User: The target is glycine cleavage system H protein: MALIKYTEDHEYISVEDGVGTIGITDYAQGKLGDVTFVELPKIGEKVKQGQPIAVVESVKAASDIYSPVSGEVVEINEILNDKPELINQEPEAGAWIYKLTLSDVAELDKLMDQDAYLAYASAEG

The starting binder is a nanobody: QVQLVESGGGLVQAGGSLRLSCAASESISSFTAMGWFRQAPGPEREFVATILLSDGSTYYRNSVKGRFTISRDNAKNTVYLQMNNMKPEDTAVYYCAAFEYSEDNPRKLDVYWGQGTQVTVSS

Backbone model:
Amino acid sequence: MALIKYTEDHEYISVEDGVGTIGITDYAQGKLGDVTFVELPKIGEKVKQGQPIAVVESVKAASDIYSPVSGEVVEINEILNDKPELINQEPEAGAWIYKLTLSDVAELDKLMDQDAYLAYASAEG
Amino acid sequence: QVQLVESGGGLVQAGGSLRLSCAASESISSFTAMGWFRQAPGPEREFVATILLSDGSTYYRNSVKGRFTISRDNAKNTVYLQMNNMKPEDTAVYYCAAFEYSEDNPRKLDVYWGQGTQVTVSS
């Protein structure tokens, strides 16, 4: 089973076998509105926890996507180049944004699990 | 009807400490989580801390980690926020919240709010 964690910035990370799959939550896509463009990271890019690594643009705004953990990008979801609206349709499934290998597994310990994130997101509105 | 009553707010000097309490009208073990949120002058109510009542796991806003501690006392149906090394930016109305899963939407929590208690940190 995958370990799923969440950030205050509405990213999720699903970790399986030392590889994290990252995207934005259903709550986040709803706040953004219709997504028109996704700026993907590059395979091989190294990132530290909390650094911006991708951008999601909607009709309302552009939002930075921050990495939940430190690691190296190993896969990007190139479907989002052609179909950015998949972020609105399947944010926590087919519209994952990138995958990375984790360089510091302990960084997961301070991220929210699902119950904590749902409490956080429900309190916003 | 769930009722939450906060207490312990007040005026404190920077570097000082304050302990907030949130007493629930029913057993806190029946909730999924309880937490503290705050609203300073400005547009947003912000997350401070959450405790999961199943296993006691705690989560904090980054700016309060190491200074604030959320805890619970099941026998008293009370959740606490111990605030140490307080800073002027901690000045806000602090709200207690309790969360339980919605019957209508299993991916959403129903939220019950307290009345809020003012915390003011003077420099």
């Amino acid at each position: 089973m995958a370990l799923i964690k969440y950030t205050e910035d509405h990213e999720y990370i699903s970790v399986e076998d030392g590889v994290g799959t990252i995207g934005i939550t259903d709550y986040a896509q709803g706040k953004l509105g219709d997504v028109t463009f996704v700026e993907l990271p590059k395979i091989g890019e190294k990132v530290k926890q909390g650094q911006p690594i991708a951008v999601v643009e909607s009709v309302k705004a552009a939002s930075d996507i921050y990495s939940p953990v430190s690691g190296e990008v190993v896969e990007i979801n190139e479907i989002l180049n052609d179909k950015p609206e998949l972020i609105n349709q399947e944010p926590e499934a087919g519209a994952w944004i990138y995958k990375l290998t984790l360089s510091d597994v302990a960084e997961l310990d301070k991220l929210m699990d699902q119950d904590a994130y749902l409490a956080y997101a429900s309190a916003e509105g | 009807q769930v009722q939450l009553v906060e207490s312990g707010g007040g005026l404190v000097q920077a570097g000082g400490s304050l302990r907030l309490s949130c007493a629930a009208s029913e057993s806190i073990s029946s909730f999924t989580a309880m937490g503290w949120f705050r609203q300073a002058p400005g547009p947003e109510r912000e997350f401070v801390a959450t405790i999961l009542l199943s296993d006691g796991s705690t989560y904090y806003r980054n700016s309060v980690k190491g200074r604030f501690t959320i805890s619970r006392d099941n026998a008293k149906n009370t959740v606490y926020l111990q605030m140490n090394n307080m800073k002027p930016e901690d000045t806000a109305v602090y709200y207690c919240a309790a969360f339980e899963y919605s019957e209508d939407n299993p991916r959403k929590l129903d939220v019950y709010w307290g009345q809020g208690t003012q915390v003011t940190v003077s420099s």

How does it sit on the target?

Expert: Every structure and binding outcome here is computed rather than measured. Numbering is sequential along each chain, not by an antibody scheme.

The nanobody lies along the target's C-terminal helix and the loop before it. T32 in CDR1 and L52 and Y59 in CDR2 meet the target between L111 and A116. In CDR3, F99, Y101, L109 and V111 follow the helix from D115 to A123, and R107 forms a salt bridge with target E92. Framework residue F47 rests on target M112 and Y120, while F37 and W113 meet target A123.

User: Binder L52 rests against target D115 and A116. Does L52R compromise recognition of the target?

Expert: Yes, predicted recognition is severely compromised, and the starting design remains the running best. The variant has no reliable placement. Despite the acidic residues nearby, arginine may be too long and polar to fit against target A116.

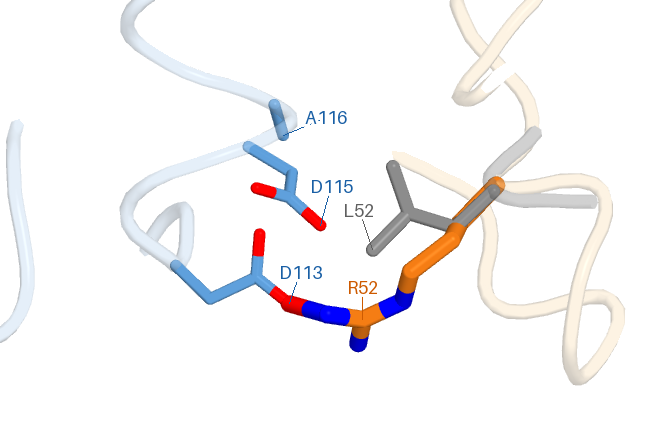
L52R beside target D113, D115 and A116, with the old side chain gray, the new one orange and target residues blue. Each close-up shows one of several predicted models, with close polar atoms joined by dashes; a bond that most other predictions lack is treated as absent in the text.

User: Binder L109 lies on target L118 and A119. Tell me if L109V compromises binding.

Expert: Yes, predicted binding is badly compromised, so leucine stays. No convincing complex emerges, perhaps because the shorter valine cannot cover this hydrophobic patch.

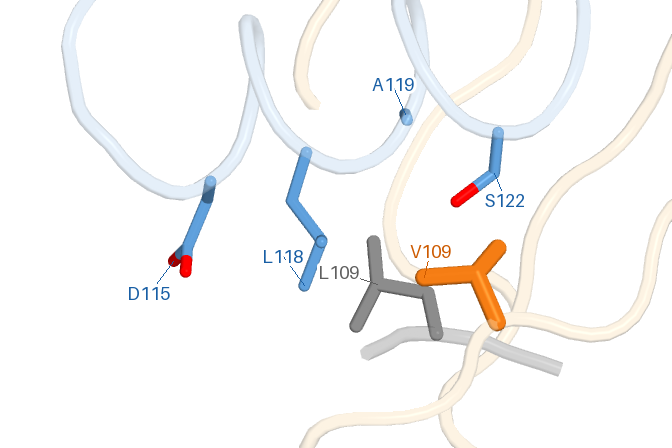
L109V with target D115, L118, A119 and S122.

User: Binder S54 has no stable contact, while L109 covers that patch. What does S54R+L109F do to affinity for the target?

Expert: It raises predicted affinity and becomes the running best. R54 forms salt bridges with target D113 and D115, and F109 covers target L118 and A119, although binder Y59 loses its hydrogen bond to D113. Complementary charge and a broader hydrophobic surface could each help, but their contributions are not separated.

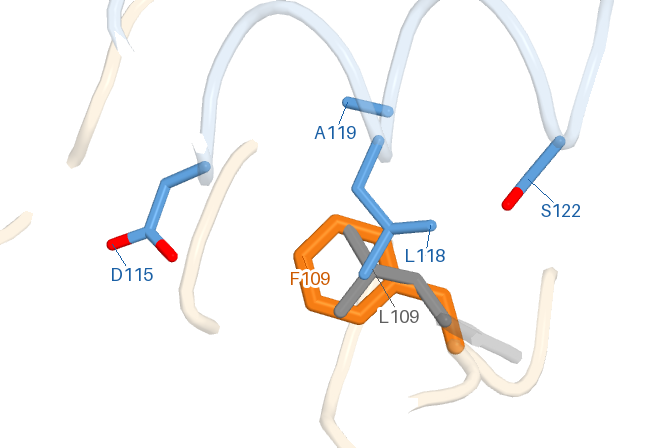
L109F with target D115, L118, A119 and S122.

User: Binder R54 now pairs with target D113 and D115. Is R54E a gain-of-affinity replacement?

Expert: No, it reduces predicted affinity, so R54 is kept. E54 makes no lasting contact, and the return of binder Y59's hydrogen bond to target D113 does not make up the difference. These aspartates probably favor a positive partner over another carboxylate.

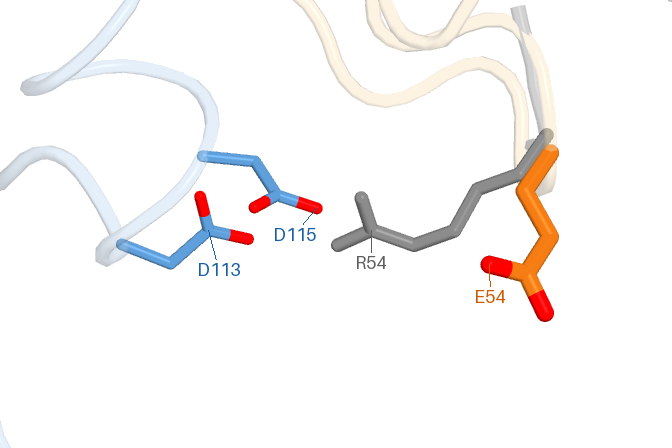
R54E with target D113 and D115.

User: Binder Y59 leans on target M112 and A116. Is Y59V likely to be harmful to binding?

Expert: Yes, it is predicted to be very harmful, and tyrosine stays. The variant cannot be placed with confidence. Valine probably lacks the reach to span the target's loop and helix as the aromatic ring does.

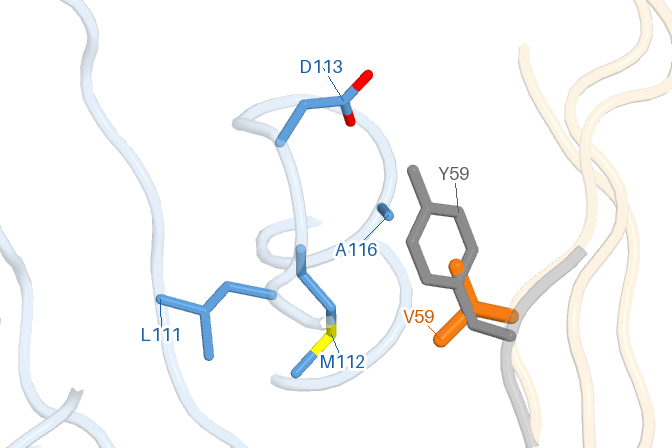
Y59V with target L111, M112, D113 and A116.

User: In the running best, binder A33 only grazes target A119, and binder R107 grazes target L118. Does A33Q+R107L compromise recognition?

Expert: Yes, modelled recognition suffers greatly, and neither replacement is kept. There is no dependable pose, and such faint original contacts do not explain the loss. Glutamine might crowd the helix, or removing arginine might alter CDR3.

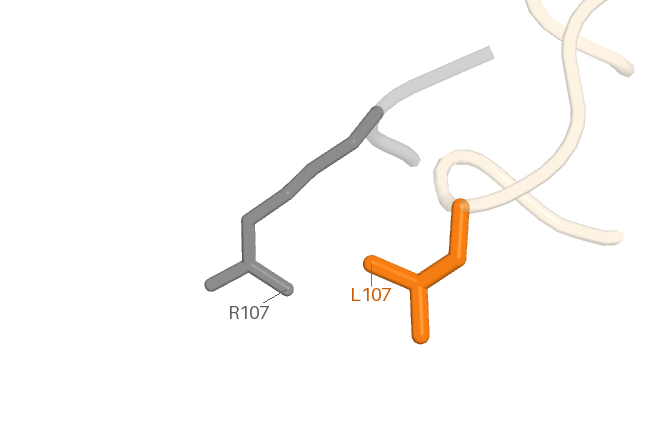
R107L, with the variant laid onto the earlier design's pose and no target residue close enough to draw.

User: Binder T32 sits against target D115, and binder K108 just brushes target L118. Tell me if T32V+K108L compromises binding.

Expert: It doesn't; it strengthens predicted binding, and both replacements join the running best. V32 still meets D115, while L108 settles on target A121 and S122. Binder F109 gains a backbone hydrogen bond to S122, whereas binder Y101 loses its hydrogen bond to D115 and its packing against L118. Leucine may seat CDR3 better on the helix's small residues, though T32V could also contribute.

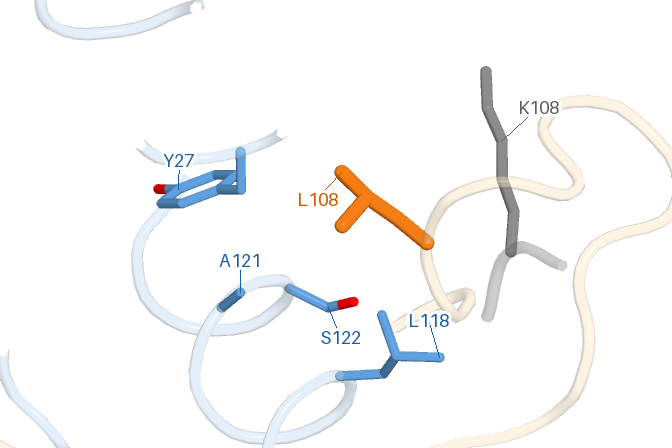
K108L with target Y27, L118, A121 and S122.

User: Binder Y101 now hardly reaches target D115. What does Y101I do to affinity?

Expert: Nothing meaningful; predicted affinity holds steady, and the running best keeps tyrosine. I101 has no consistent contact, suggesting that this side chain now contributes little.

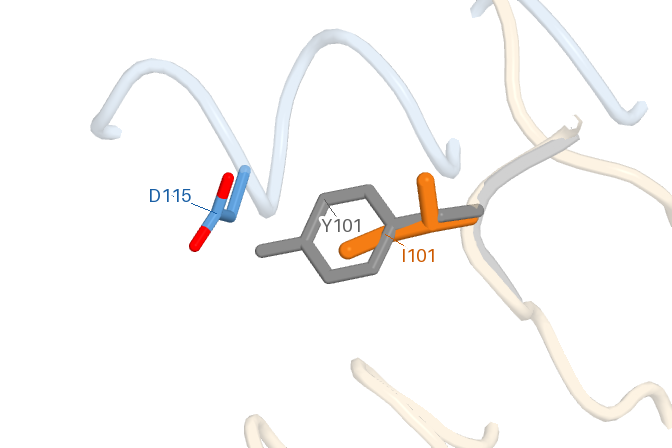
Y101I with target D115.

User: Binder L52 touches target D115 and A116. Binder Y59 now lies on target L111, M112 and A116 and again hydrogen-bonds to D113. Is L52W+Y59R a gain-of-affinity pair?

Expert: No, it sharply reduces predicted affinity and is dropped. No trustworthy arrangement appears. Tryptophan may crowd the helix, and arginine may be a poor substitute for tyrosine's flat ring; either or both could be responsible.

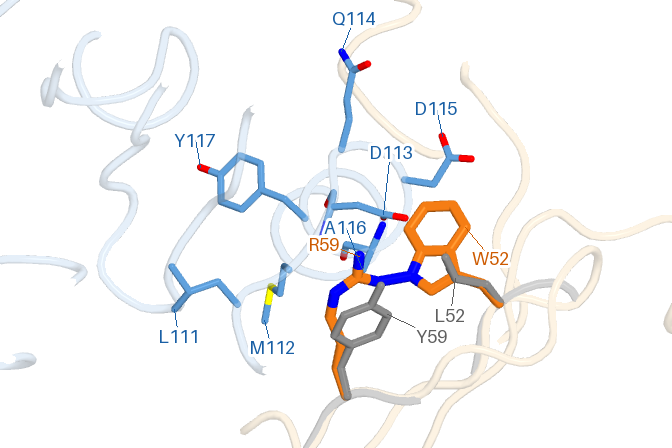
L52W+Y59R laid onto the earlier design's pose, with target L111 through Y117.

User: Binder L53 has no regular target partner, while binder V111 rests on target S122. Is L53M+V111L likely to be harmful to binding?

Expert: Yes, the predicted harm is large, so the running best stands. The variant's placement is uncertain. Leucine may be too long for the space beside S122, but an effect of methionine on CDR2 cannot be excluded.

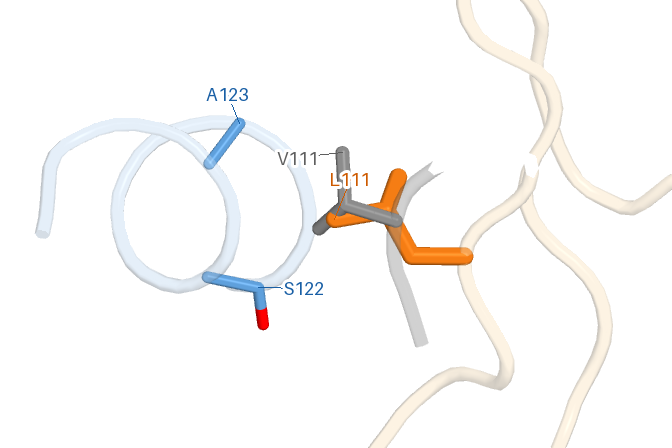
V111L with target S122 and A123.

User: Binder L53 still lacks a partner. Binder F109 covers target D115, L118 and A119, with its backbone hydrogen-bonded to S122. Does L53M+F109E compromise recognition?

Expert: Yes, computed recognition is heavily compromised, and the pair is discarded. No credible pose results. Glutamate would put negative charge on a hydrophobic patch beside target D115, a plausible cause. However, L53M appears in both this variant and the previous one, so it may share the blame.

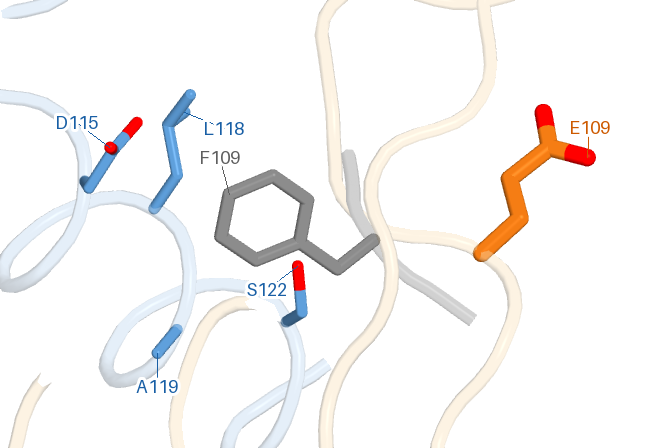
F109E laid onto the earlier design's pose, with target D115, L118, A119 and S122.

User: Binder L52 still sits on target D115 and A116. Tell me if L52V compromises binding.

Expert: It doesn't; predicted binding strengthens, making this the running best. V52 keeps both contacts, binder T50 now reaches target A116, and binder Y59 adds packing against target D113. The smaller side chain seems to let CDR2 settle closer, consistent with the losses in variants carrying arginine or tryptophan here. One possible cost is that binder D55 approaches the like-charged D113.

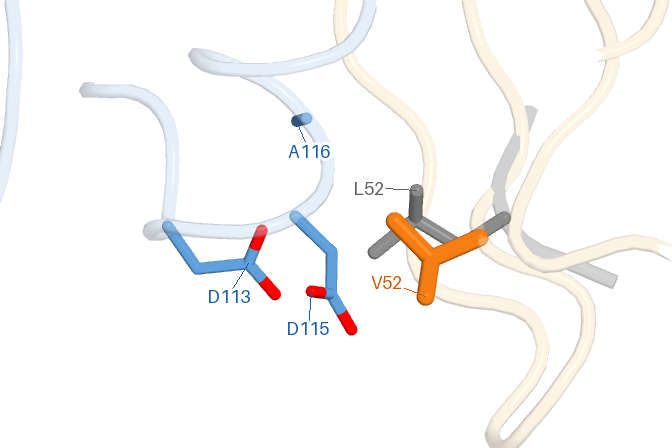
L52V with target D113, D115 and A116.

User: Binder F99 lies across target A119, S122 and A123, while binder Y101 skims target D115. What does F99K+Y101F do to affinity?

Expert: It lowers predicted affinity steeply, so neither is carried forward. The complex has no well-defined pose. Lysine is the likelier cause, since it puts a charge against the target's alanines and binder position 101 tolerates isoleucine, but this pair does not isolate it.

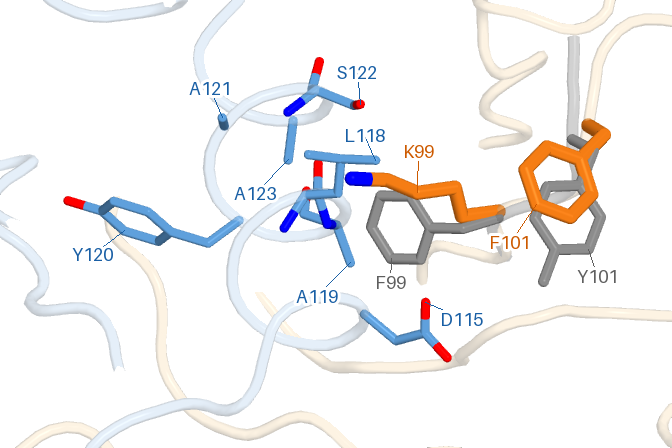
F99K+Y101F laid onto the earlier design's pose, with target D115 and L118 through A123.

User: With V52 in place, binder Y101 still only brushes target D115. Is Y101I a gain-of-affinity replacement in this setting?

Expert: No, predicted affinity is essentially unchanged, and Y101 stays. Isoleucine again finds no stable partner, which suggests the position remains peripheral.

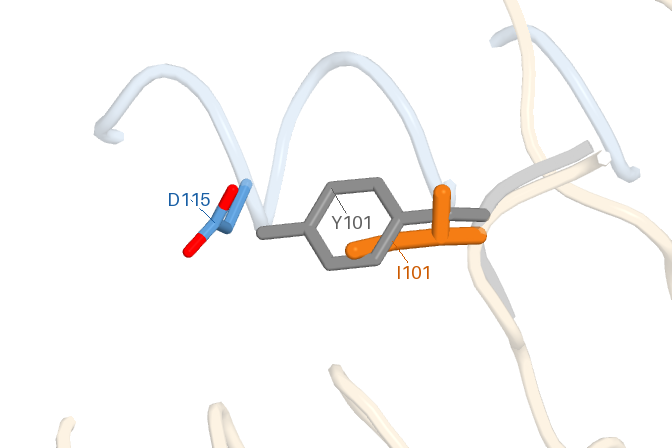
Y101I beside target D115.

User: Binder D104 makes no persistent contact with the target. Is D104S likely to be harmful to binding?

Expert: No, it is predicted to be neutral, and the running best keeps D104. Serine does not engage the target either, which probably explains why losing the charge matters little.

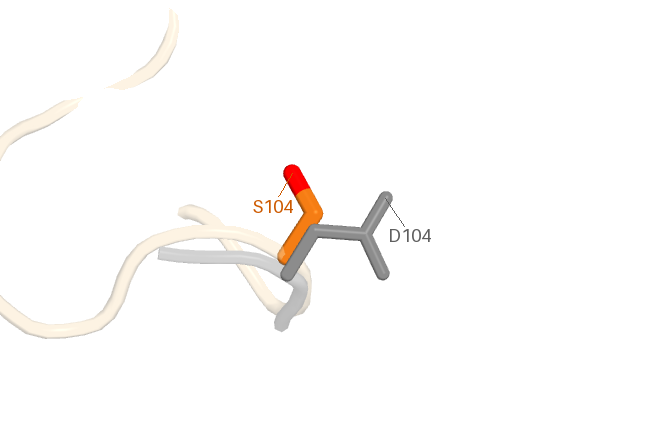
D104S, with no target residue near enough to draw.

User: Which design is best overall?

Expert: The one carrying T32V+L52V+S54R+K108L+L109F, which has a confidently modelled interface and is predicted to bind far better than the start: QVQLVESGGGLVQAGGSLRLSCAASESISSFVAMGWFRQAPGPEREFVATIVLRDGSTYYRNSVKGRFTISRDNAKNTVYLQMNNMKPEDTAVYYCAAFEYSEDNPRLFDVYWGQGTQVTVSS

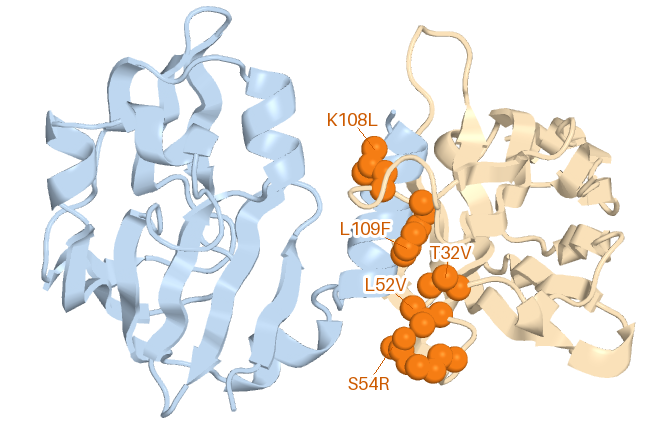
The whole final complex, with the target pale blue, the binder pale orange and side chains that differ from the start as orange spheres.

User: What does this target want from a binder?

Expert: The predictions favor hydrophobic coverage of its C-terminal helix, with a positive side chain at binder position 54 facing target D113 and D115. Aromatic binder residues carry much of the interface: Y59 on the target's loop and A116, F109 on L118 and A119, and F99 on A119, S122 and A123. Framework F37, F47 and W113 add packing, though no variant tests them.

They also favor a compact valine at binder position 52. With support only from paired replacements, they favor valines at 32 and 111, and leucine at 108 against target Y27, A121 and S122. Binder R107 ends up paired with target D26, though its own contribution is unknown, and binder positions 101 and 104 appear tolerant.

The predictions argue against negative charge at binder position 54, a long charged side chain at 52, and shrinking 59 or 109 to valine. Less certainly, they also disfavor extra bulk at 52 or 111 and charged residues in place of the rings at 59, 99 and 109.